The target was a NIPSNAP domain-containing protein from Thermobacillus.

Target sequence: MFICFAEYRIAEENRERYLELMARLRPSYPMVYLYEGTDQPGLFVEVWEAGTREEAERLRAMRLAPDSPWNPVNRLASGTVRMWMFHSV

Starting nanobody (VHH), numbered sequentially along the chain: QVQLQESGGGLVQAGGSLRLSCTASGRTDTLLAMGWFRQAPGKDREFVAAIILYSGRTDNAGSVKGRFTISRDNAKNTVYLQMNSLKPEDTAVYYCAAQYGLRLRSESLYKYWGQGTQVTVSS

The two are predicted to dock like this:
């Protein structure tokens, strides 16, 4: 099993817009799980589950593509959104 | 930032076969699914078949199930539509399409489209 992981902050003034955008996007991407820091309001984590390395690589490439439907999320985040791949041990 | 090019259309007798090809170029590693739609004269464009590129899982419209097979060759960034047992009602312009999502039948979610290739099935 593989995951793609991204961590970023959303400023409080952008929180409502961010959550509305995620509610529109996530139904079409059932492998995505979204978390907020229990002790760190405004810190968000995306976890994308993948069964294979090939799937993980395509999901990461799509998520970061400038023309993907996910690019507006990157514009709401503080700094540059990066994404890292991990595998189960 | 993806371009799609179809080939393989033409004229064929009822009961015959054709194989359509669609080659993607550009940033093809970002695509999750590719598929085929068709539009007959005077009709709305309709879903034919699609494939998830990383798994090979397919979905076919009921009207072509058992007759058409979609497949992929990721090394060539190409998908194929093998069309067997062709009927006059299969006559249409066939369009290749690609998307960033997994809702295979949802035409509006396909971001990239080819120019189309004509398939004509004579009686």

All structures and effects on binding were computed rather than measured.

## Design 1: L31W

Binding after L31W, in CDR1, was predicted to be weaker. The binder's residue 31 hydrogen-bonded to target R58 through its backbone both before and after, so the indole added no contact of its own. A new salt bridge from binder R27 to target D67 and packing of binder L32 on target Y29 left the decline unexplained. The starting sequence remained the parent sequence.

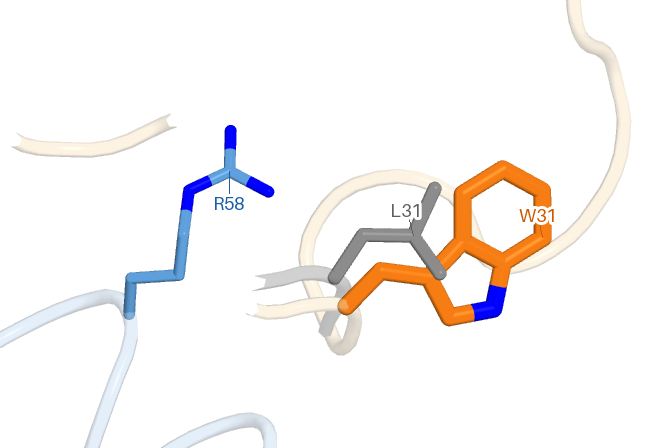
L31W beside target R58, with the old side chain in gray, the new one in orange and target residues in blue. Only one of the repeated predictions is pictured each time, with dashes for its possible hydrogen bonds; the description keeps to bonds found in a majority of the models.

## Design 2: R103N

With R103N engineered into CDR3, the target was predicted to find the binder a looser partner. Arginine had only grazed target P27 and S28, whereas asparagine packed on S28. Binder T30, L32 and L102 also gained contacts, with target M62, Y29 and S28 respectively. These gains did not account for the outcome, and the mutation was dropped.

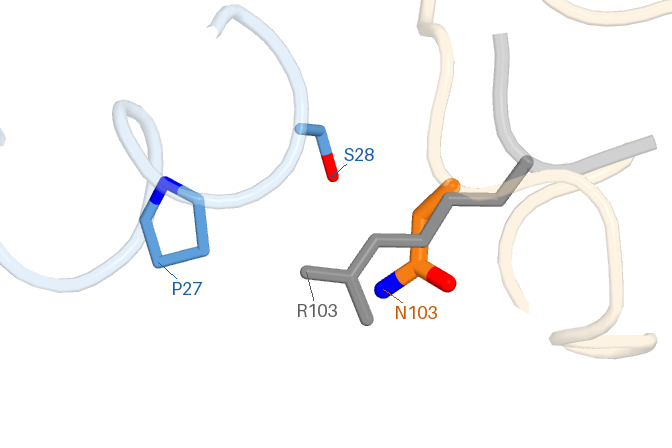
R103N with target P27 and S28.

## Design 3: I52A

As far as predicted binding went, I52A was highly detrimental. This CDR2 isoleucine had no persistent target contact, yet the mutant could not be placed reliably on the target. I52 may support the binding loops from within, a role alanine would be too small to fill. It was retained.

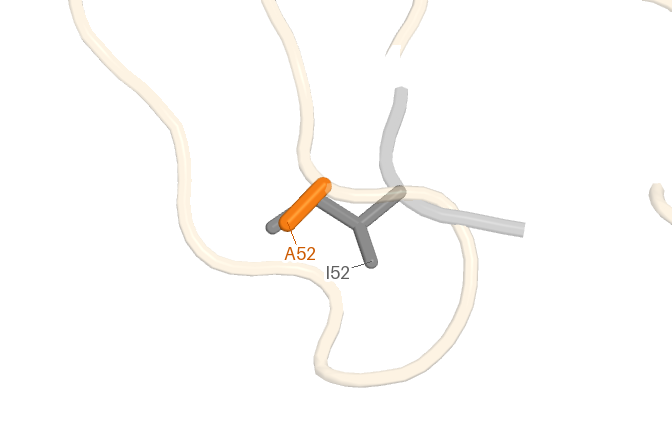
I52A, with no target residue near enough to be drawn.

## Design 4: R103N/L109E

Modelled binding after the CDR3 pair R103N/L109E was weaker. Binder E109 hydrogen-bonded to target S28, where leucine had made no lasting contact, and N103 only brushed that serine. Binder L32 and L102 gained contacts, but L53 lost its packing on target R58, and Y100 its packing on target S68. R103N had also been unfavorable alone, so L109E could not be singled out. Neither was kept.

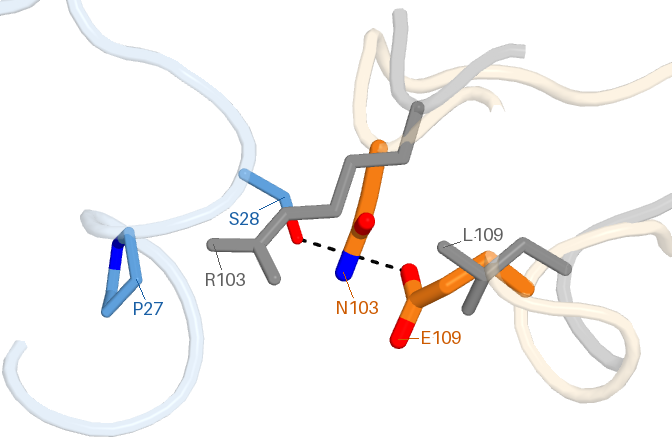
R103N/L109E with target P27 and S28.

## Design 5: Y100G

Y100G, in CDR3, was expected to make the binder a far looser partner. The tyrosine had packed on target M62, D67, S68 and P69, hydrogen-bonded to D67, and made a backbone hydrogen bond to target Y29. With glycine, no dependable binding arrangement emerged. The ring probably anchored CDR3 between the target's helix and adjoining loop, and it stayed in the parent sequence.

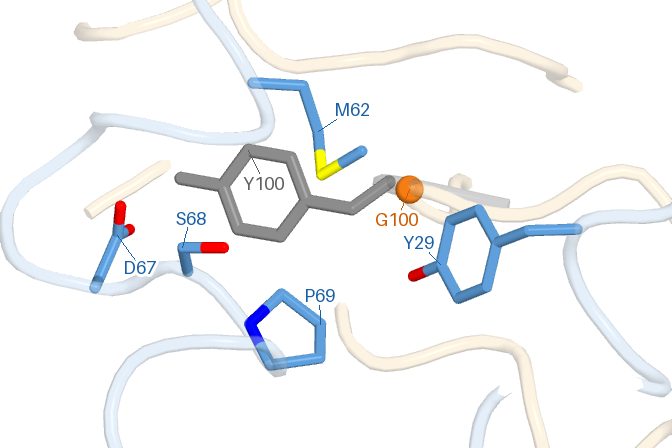
Y100G with target Y29, M62, D67, S68 and P69.

## Design 6: L102E

For predicted binding, L102E was strongly detrimental. The CDR3 leucine had made only glancing contact with target M31, but the mutant's position on the target was uncertain. A carboxylate may have been costly in this nonpolar setting, or leucine may have helped shape the loop. The mutation was discarded.

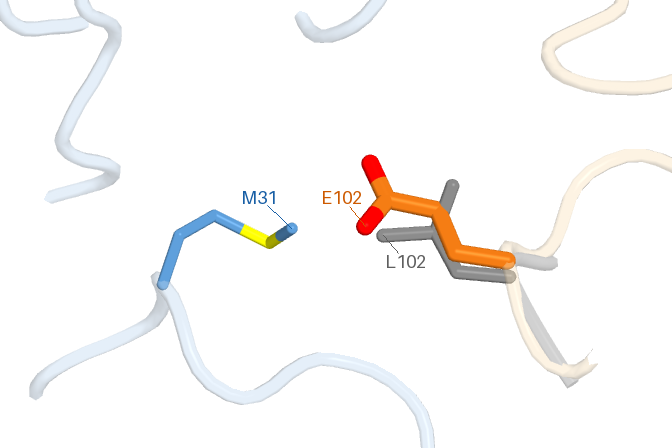
L102E laid onto the parent's pose, with target M31.

## Design 7: G101Y

Binding after G101Y was predicted to be stronger. The CDR3 glycine had scarcely reached target Y29, whereas tyrosine packed on target S28, Y29 and P69. Aromatic rings pack well against proline and other rings, and this one probably filled space that glycine had left empty. This design became the parent sequence.

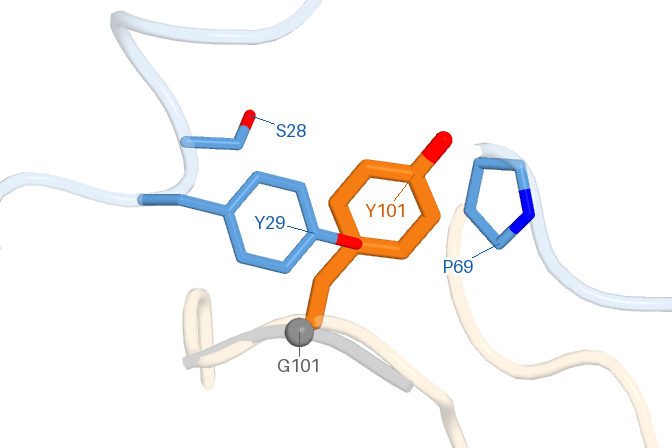
G101Y with target S28, Y29 and P69.

## Design 8: T30I/Y100G

With T30I/Y100G, the target was predicted to find the binder a much looser partner. Binder T30, in CDR1, had packed on target A61 and A65, and Y100 on the patch from M62 to P69. The double mutant had no trustworthy placement. Y100G alone had already had that effect, so little was learned about T30I, and Y101 apparently could not stand in for Y100. The parent sequence was unchanged.

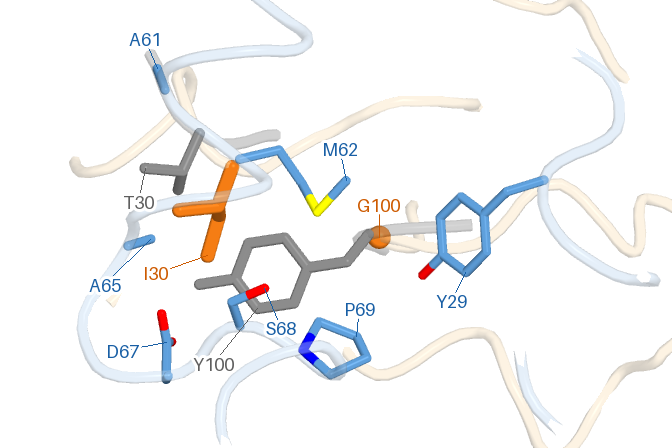
T30I/Y100G with target Y29, A61, M62, A65, D67, S68 and P69.

## Design 9: R27Y/Y54H

As far as modelled binding went, R27Y/Y54H was roughly neutral. In CDR1, R27 had skimmed target P66, and tyrosine there made no stable contact. In CDR2, histidine kept the packing of Y54 on target E54 and E55 but lost that on R58. A smaller ring thus seemed tolerable at 54, although the two mutations could have offset each other. They were not adopted.

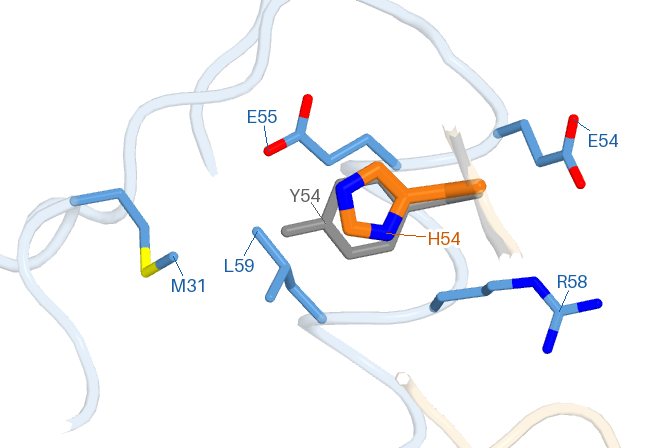
Y54H with target M31, E54, E55, R58 and L59.

## Design 10: L32Y/Y54N

Computed binding after L32Y/Y54N was much weaker. Binder L32, in CDR1, had packed on target R58, L59 and M62, and binder Y54 on E54, E55 and R58 of the same helix. The mutant could not be docked with any certainty. Tyrosine may have crowded the leucine's site while asparagine removed a flat packing surface, but the effects were not separable. Both were rejected.

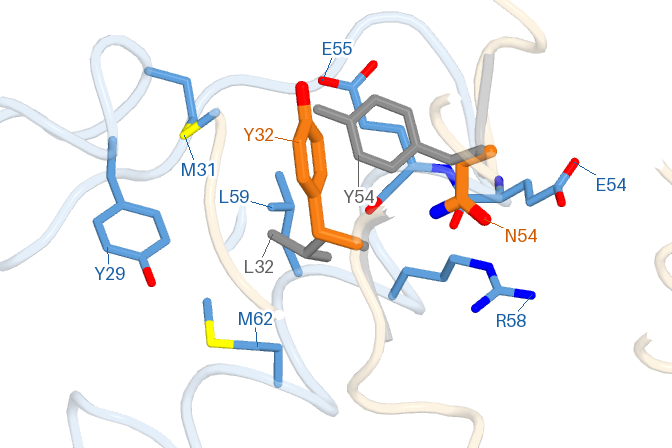
L32Y/Y54N laid onto the parent's pose, with target Y29, M31, E54, E55, R58, L59 and M62.

## Design 11: I52D/Y100E

Engineering in I52D/Y100E was expected to give the target a far looser partner, and no reliable complex was obtained. Aspartate put a charge at the possibly structural binder position 52. Glutamate replaced the Y100 ring with an acid that would lie near target D67. Both positions had already proved sensitive, so either mutation might have sufficed. Neither was carried forward.

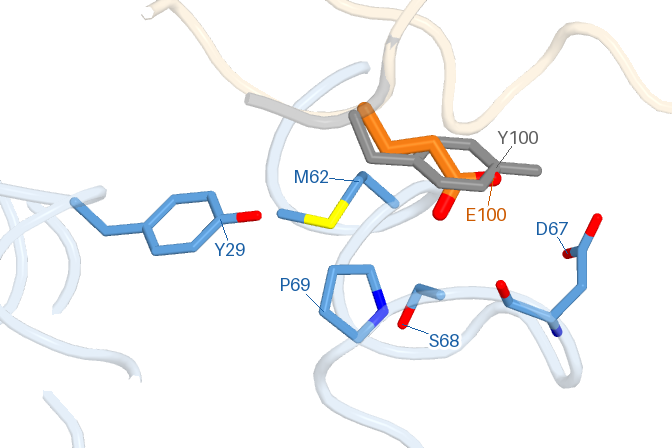
Y100E laid onto the parent's pose, with target Y29, M62, D67, S68 and P69.

## Design 12: Y101E

In terms of predicted binding, Y101E was detrimental. Glutamate still packed on target S28, Y29 and P69 and added a hydrogen bond to S28. Binder R103 also gained packing on S28, while binder Y54 lost contact with target E54. As tyrosine outperformed both glycine and glutamate, the site probably rewarded a broad, uncharged ring more than an extra polar bond. Y101 was kept.

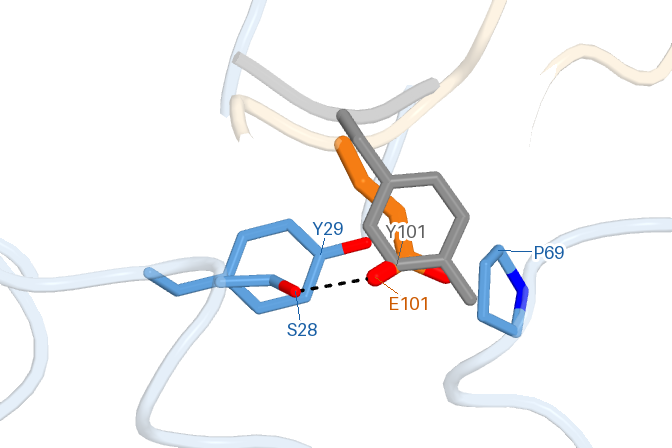
Y101E with target S28, Y29 and P69.

## Design 13: D29Y/K111D

Binding after D29Y/K111D was predicted to be much weaker. In CDR1, the new tyrosine packed on target A61, where aspartate had lightly touched R58 and A61. In CDR3, K111 had packed on target D67, and aspartate lost that contact. Binder Y54 also lost its packing on target E54. Reversing the charge near D67 was a plausible cause, though it was not tested alone. The pair was dropped.

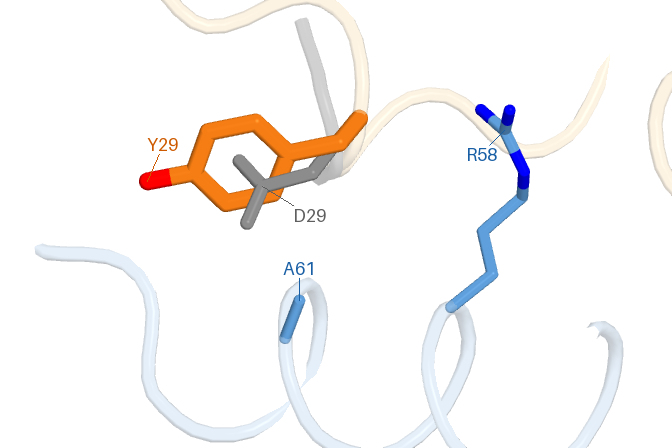
Binder mutation D29Y with target R58 and A61.

## Design 14: R27E/T58S

With R27E/T58S, the target was predicted to find the binder a tighter partner. The contacts did not explain this. Binder R27 had only grazed target P66, but E27 brought a like charge close to target D67, and binder Y100 lost its hydrogen bond to that aspartate. Binder position 58, in CDR2, had no sustained target contact with either side chain. Neither mutation could be credited alone, and both entered the parent sequence.

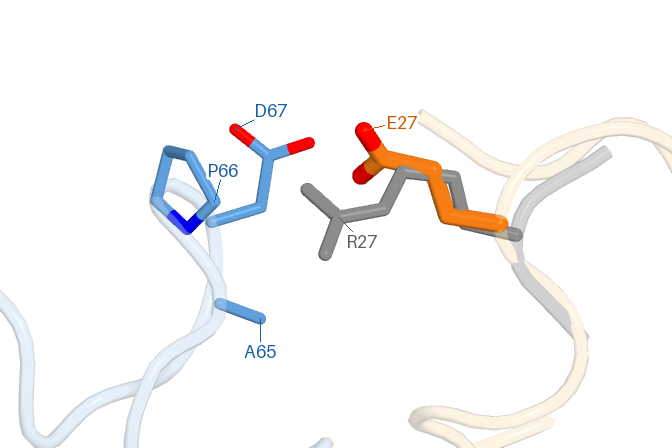
R27E with target A65, P66 and D67.

## Design 15: Y54G

As far as computed binding went, Y54G was detrimental. Glycine barely reached target T52, E55 and R58, whereas tyrosine had packed against the helix. Contacts elsewhere shifted: binder Y100 regained its hydrogen bond to target D67 but left S68, and binder Q1 lost a backbone hydrogen bond to D67. Together with the apparent tolerance of histidine, this suggested that a ring at 54 supplied useful packing. Y54 was retained.

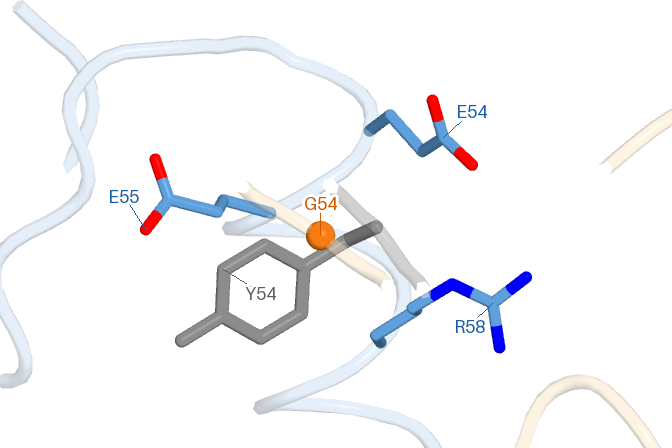
Binder mutation Y54G with target E54, E55 and R58.

## Design 16: L32H

Modelled binding after L32H was far weaker. Leucine's packing on target R58, L59 and M62 gave way to a complex with no well-defined arrangement. This single mutation showed that binder position 32 was sensitive in its own right. Consistent with the design containing L32Y, the largely nonpolar site seemed to prefer an aliphatic side chain to a polar ring. L32 stayed.

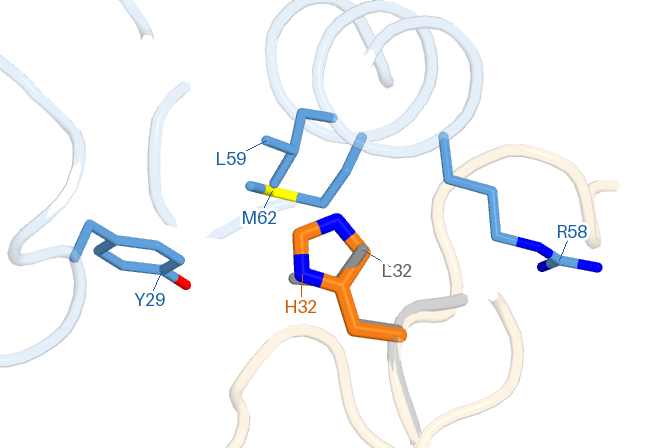
L32H laid onto the parent's pose, with target Y29, R58, L59 and M62.

## Design 17: T28Y

T28Y, in CDR1, was expected to make the binder a tighter partner. Binder residue 28 kept its backbone hydrogen bond to target R58, and the ring added no contact. At target D67, binder K111 exchanged packing for a hydrogen bond to the backbone, and binder Y112 lost its hydrogen bond. The benefit had no clear explanation in these contacts and may have reflected loop conformation. This design became the parent sequence.

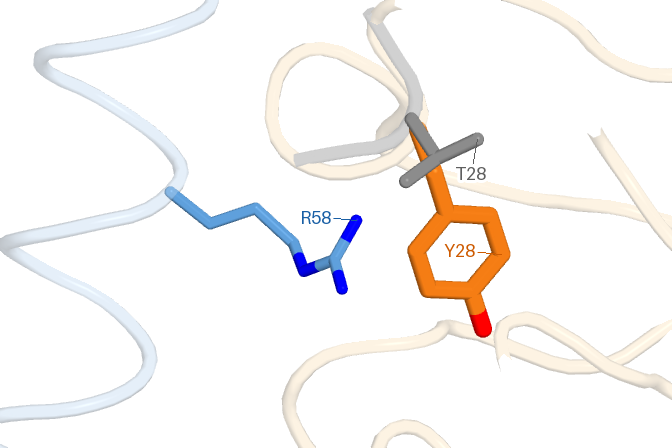
Binder mutation T28Y with target R58.

## Design 18: L31G/Y100R

For predicted binding, L31G/Y100R was severely detrimental, and the mutant could not be positioned reliably. Glycine could in principle have kept binder L31's backbone hydrogen bond to target R58, but may have loosened CDR1. Arginine offered a charge complementary to target D67 but removed the ring that packed on M62, D67, S68 and P69. The loss matched the other Y100 replacements, although L31G may have contributed. Neither was kept.

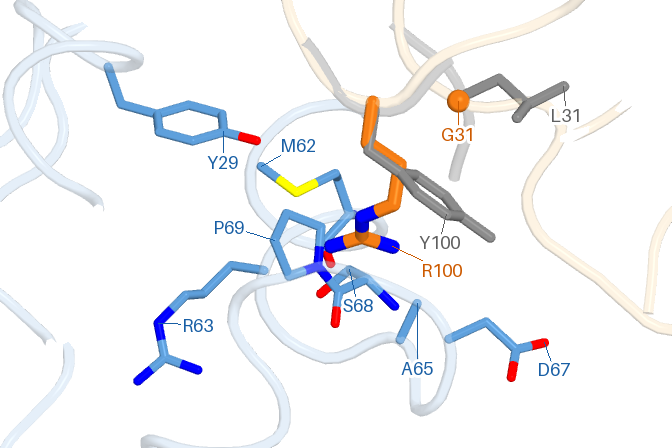
L31G/Y100R laid onto the parent's pose, with target Y29, M62, R63, A65, D67, S68 and P69.

## Overall best design

Design 17, carrying R27E/T28Y/T58S/G101Y, was predicted to bind far better than the starting nanobody, with a confidently modelled interface.

Its sequence: QVQLQESGGGLVQAGGSLRLSCTASGEYDTLLAMGWFRQAPGKDREFVAAIILYSGRSDNAGSVKGRFTISRDNAKNTVYLQMNSLKPEDTAVYYCAAQYYLRLRSESLYKYWGQGTQVTVSS

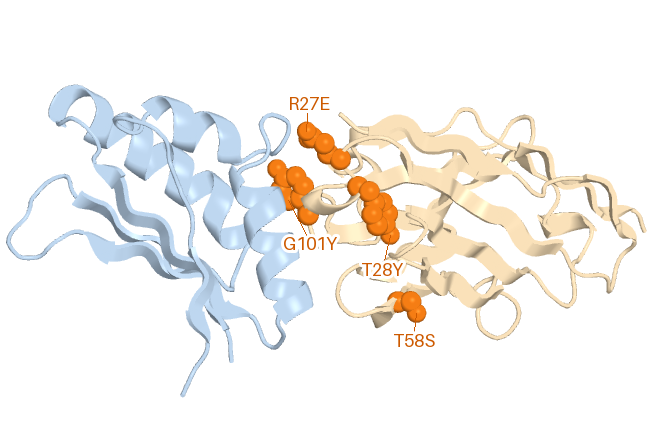
The whole final complex, with the target in pale blue, the binder in pale orange and side chains that differ from the start as orange spheres.

The predictions favored a binder that covered two neighboring target surfaces. On the helix from E54 to M62, they favored aliphatic L32 against R58, L59 and M62, and a ring at binder position 54. Binder T30 and L53 added packing, and the backbones of binder residues 28 and 31 hydrogen-bonded to target R58. On the patch formed by target S28, Y29, M62 and D67 to P69, they favored tyrosines at binder positions 100 and 101, with K111 reaching target D67. Binder Y28 and the E27/S58 pair were also favored, for reasons the contacts did not reveal.

The predictions disfavored replacing Y100, placing a polar ring at 32, removing the ring at 54, shrinking I52, and introducing L31W or R103N. Acids were unfavorable at binder positions 101 and 102, and possibly at 111. Added contacts alone did not guarantee better predicted binding, and residues with little or no target contact, such as I52 and L102, still mattered.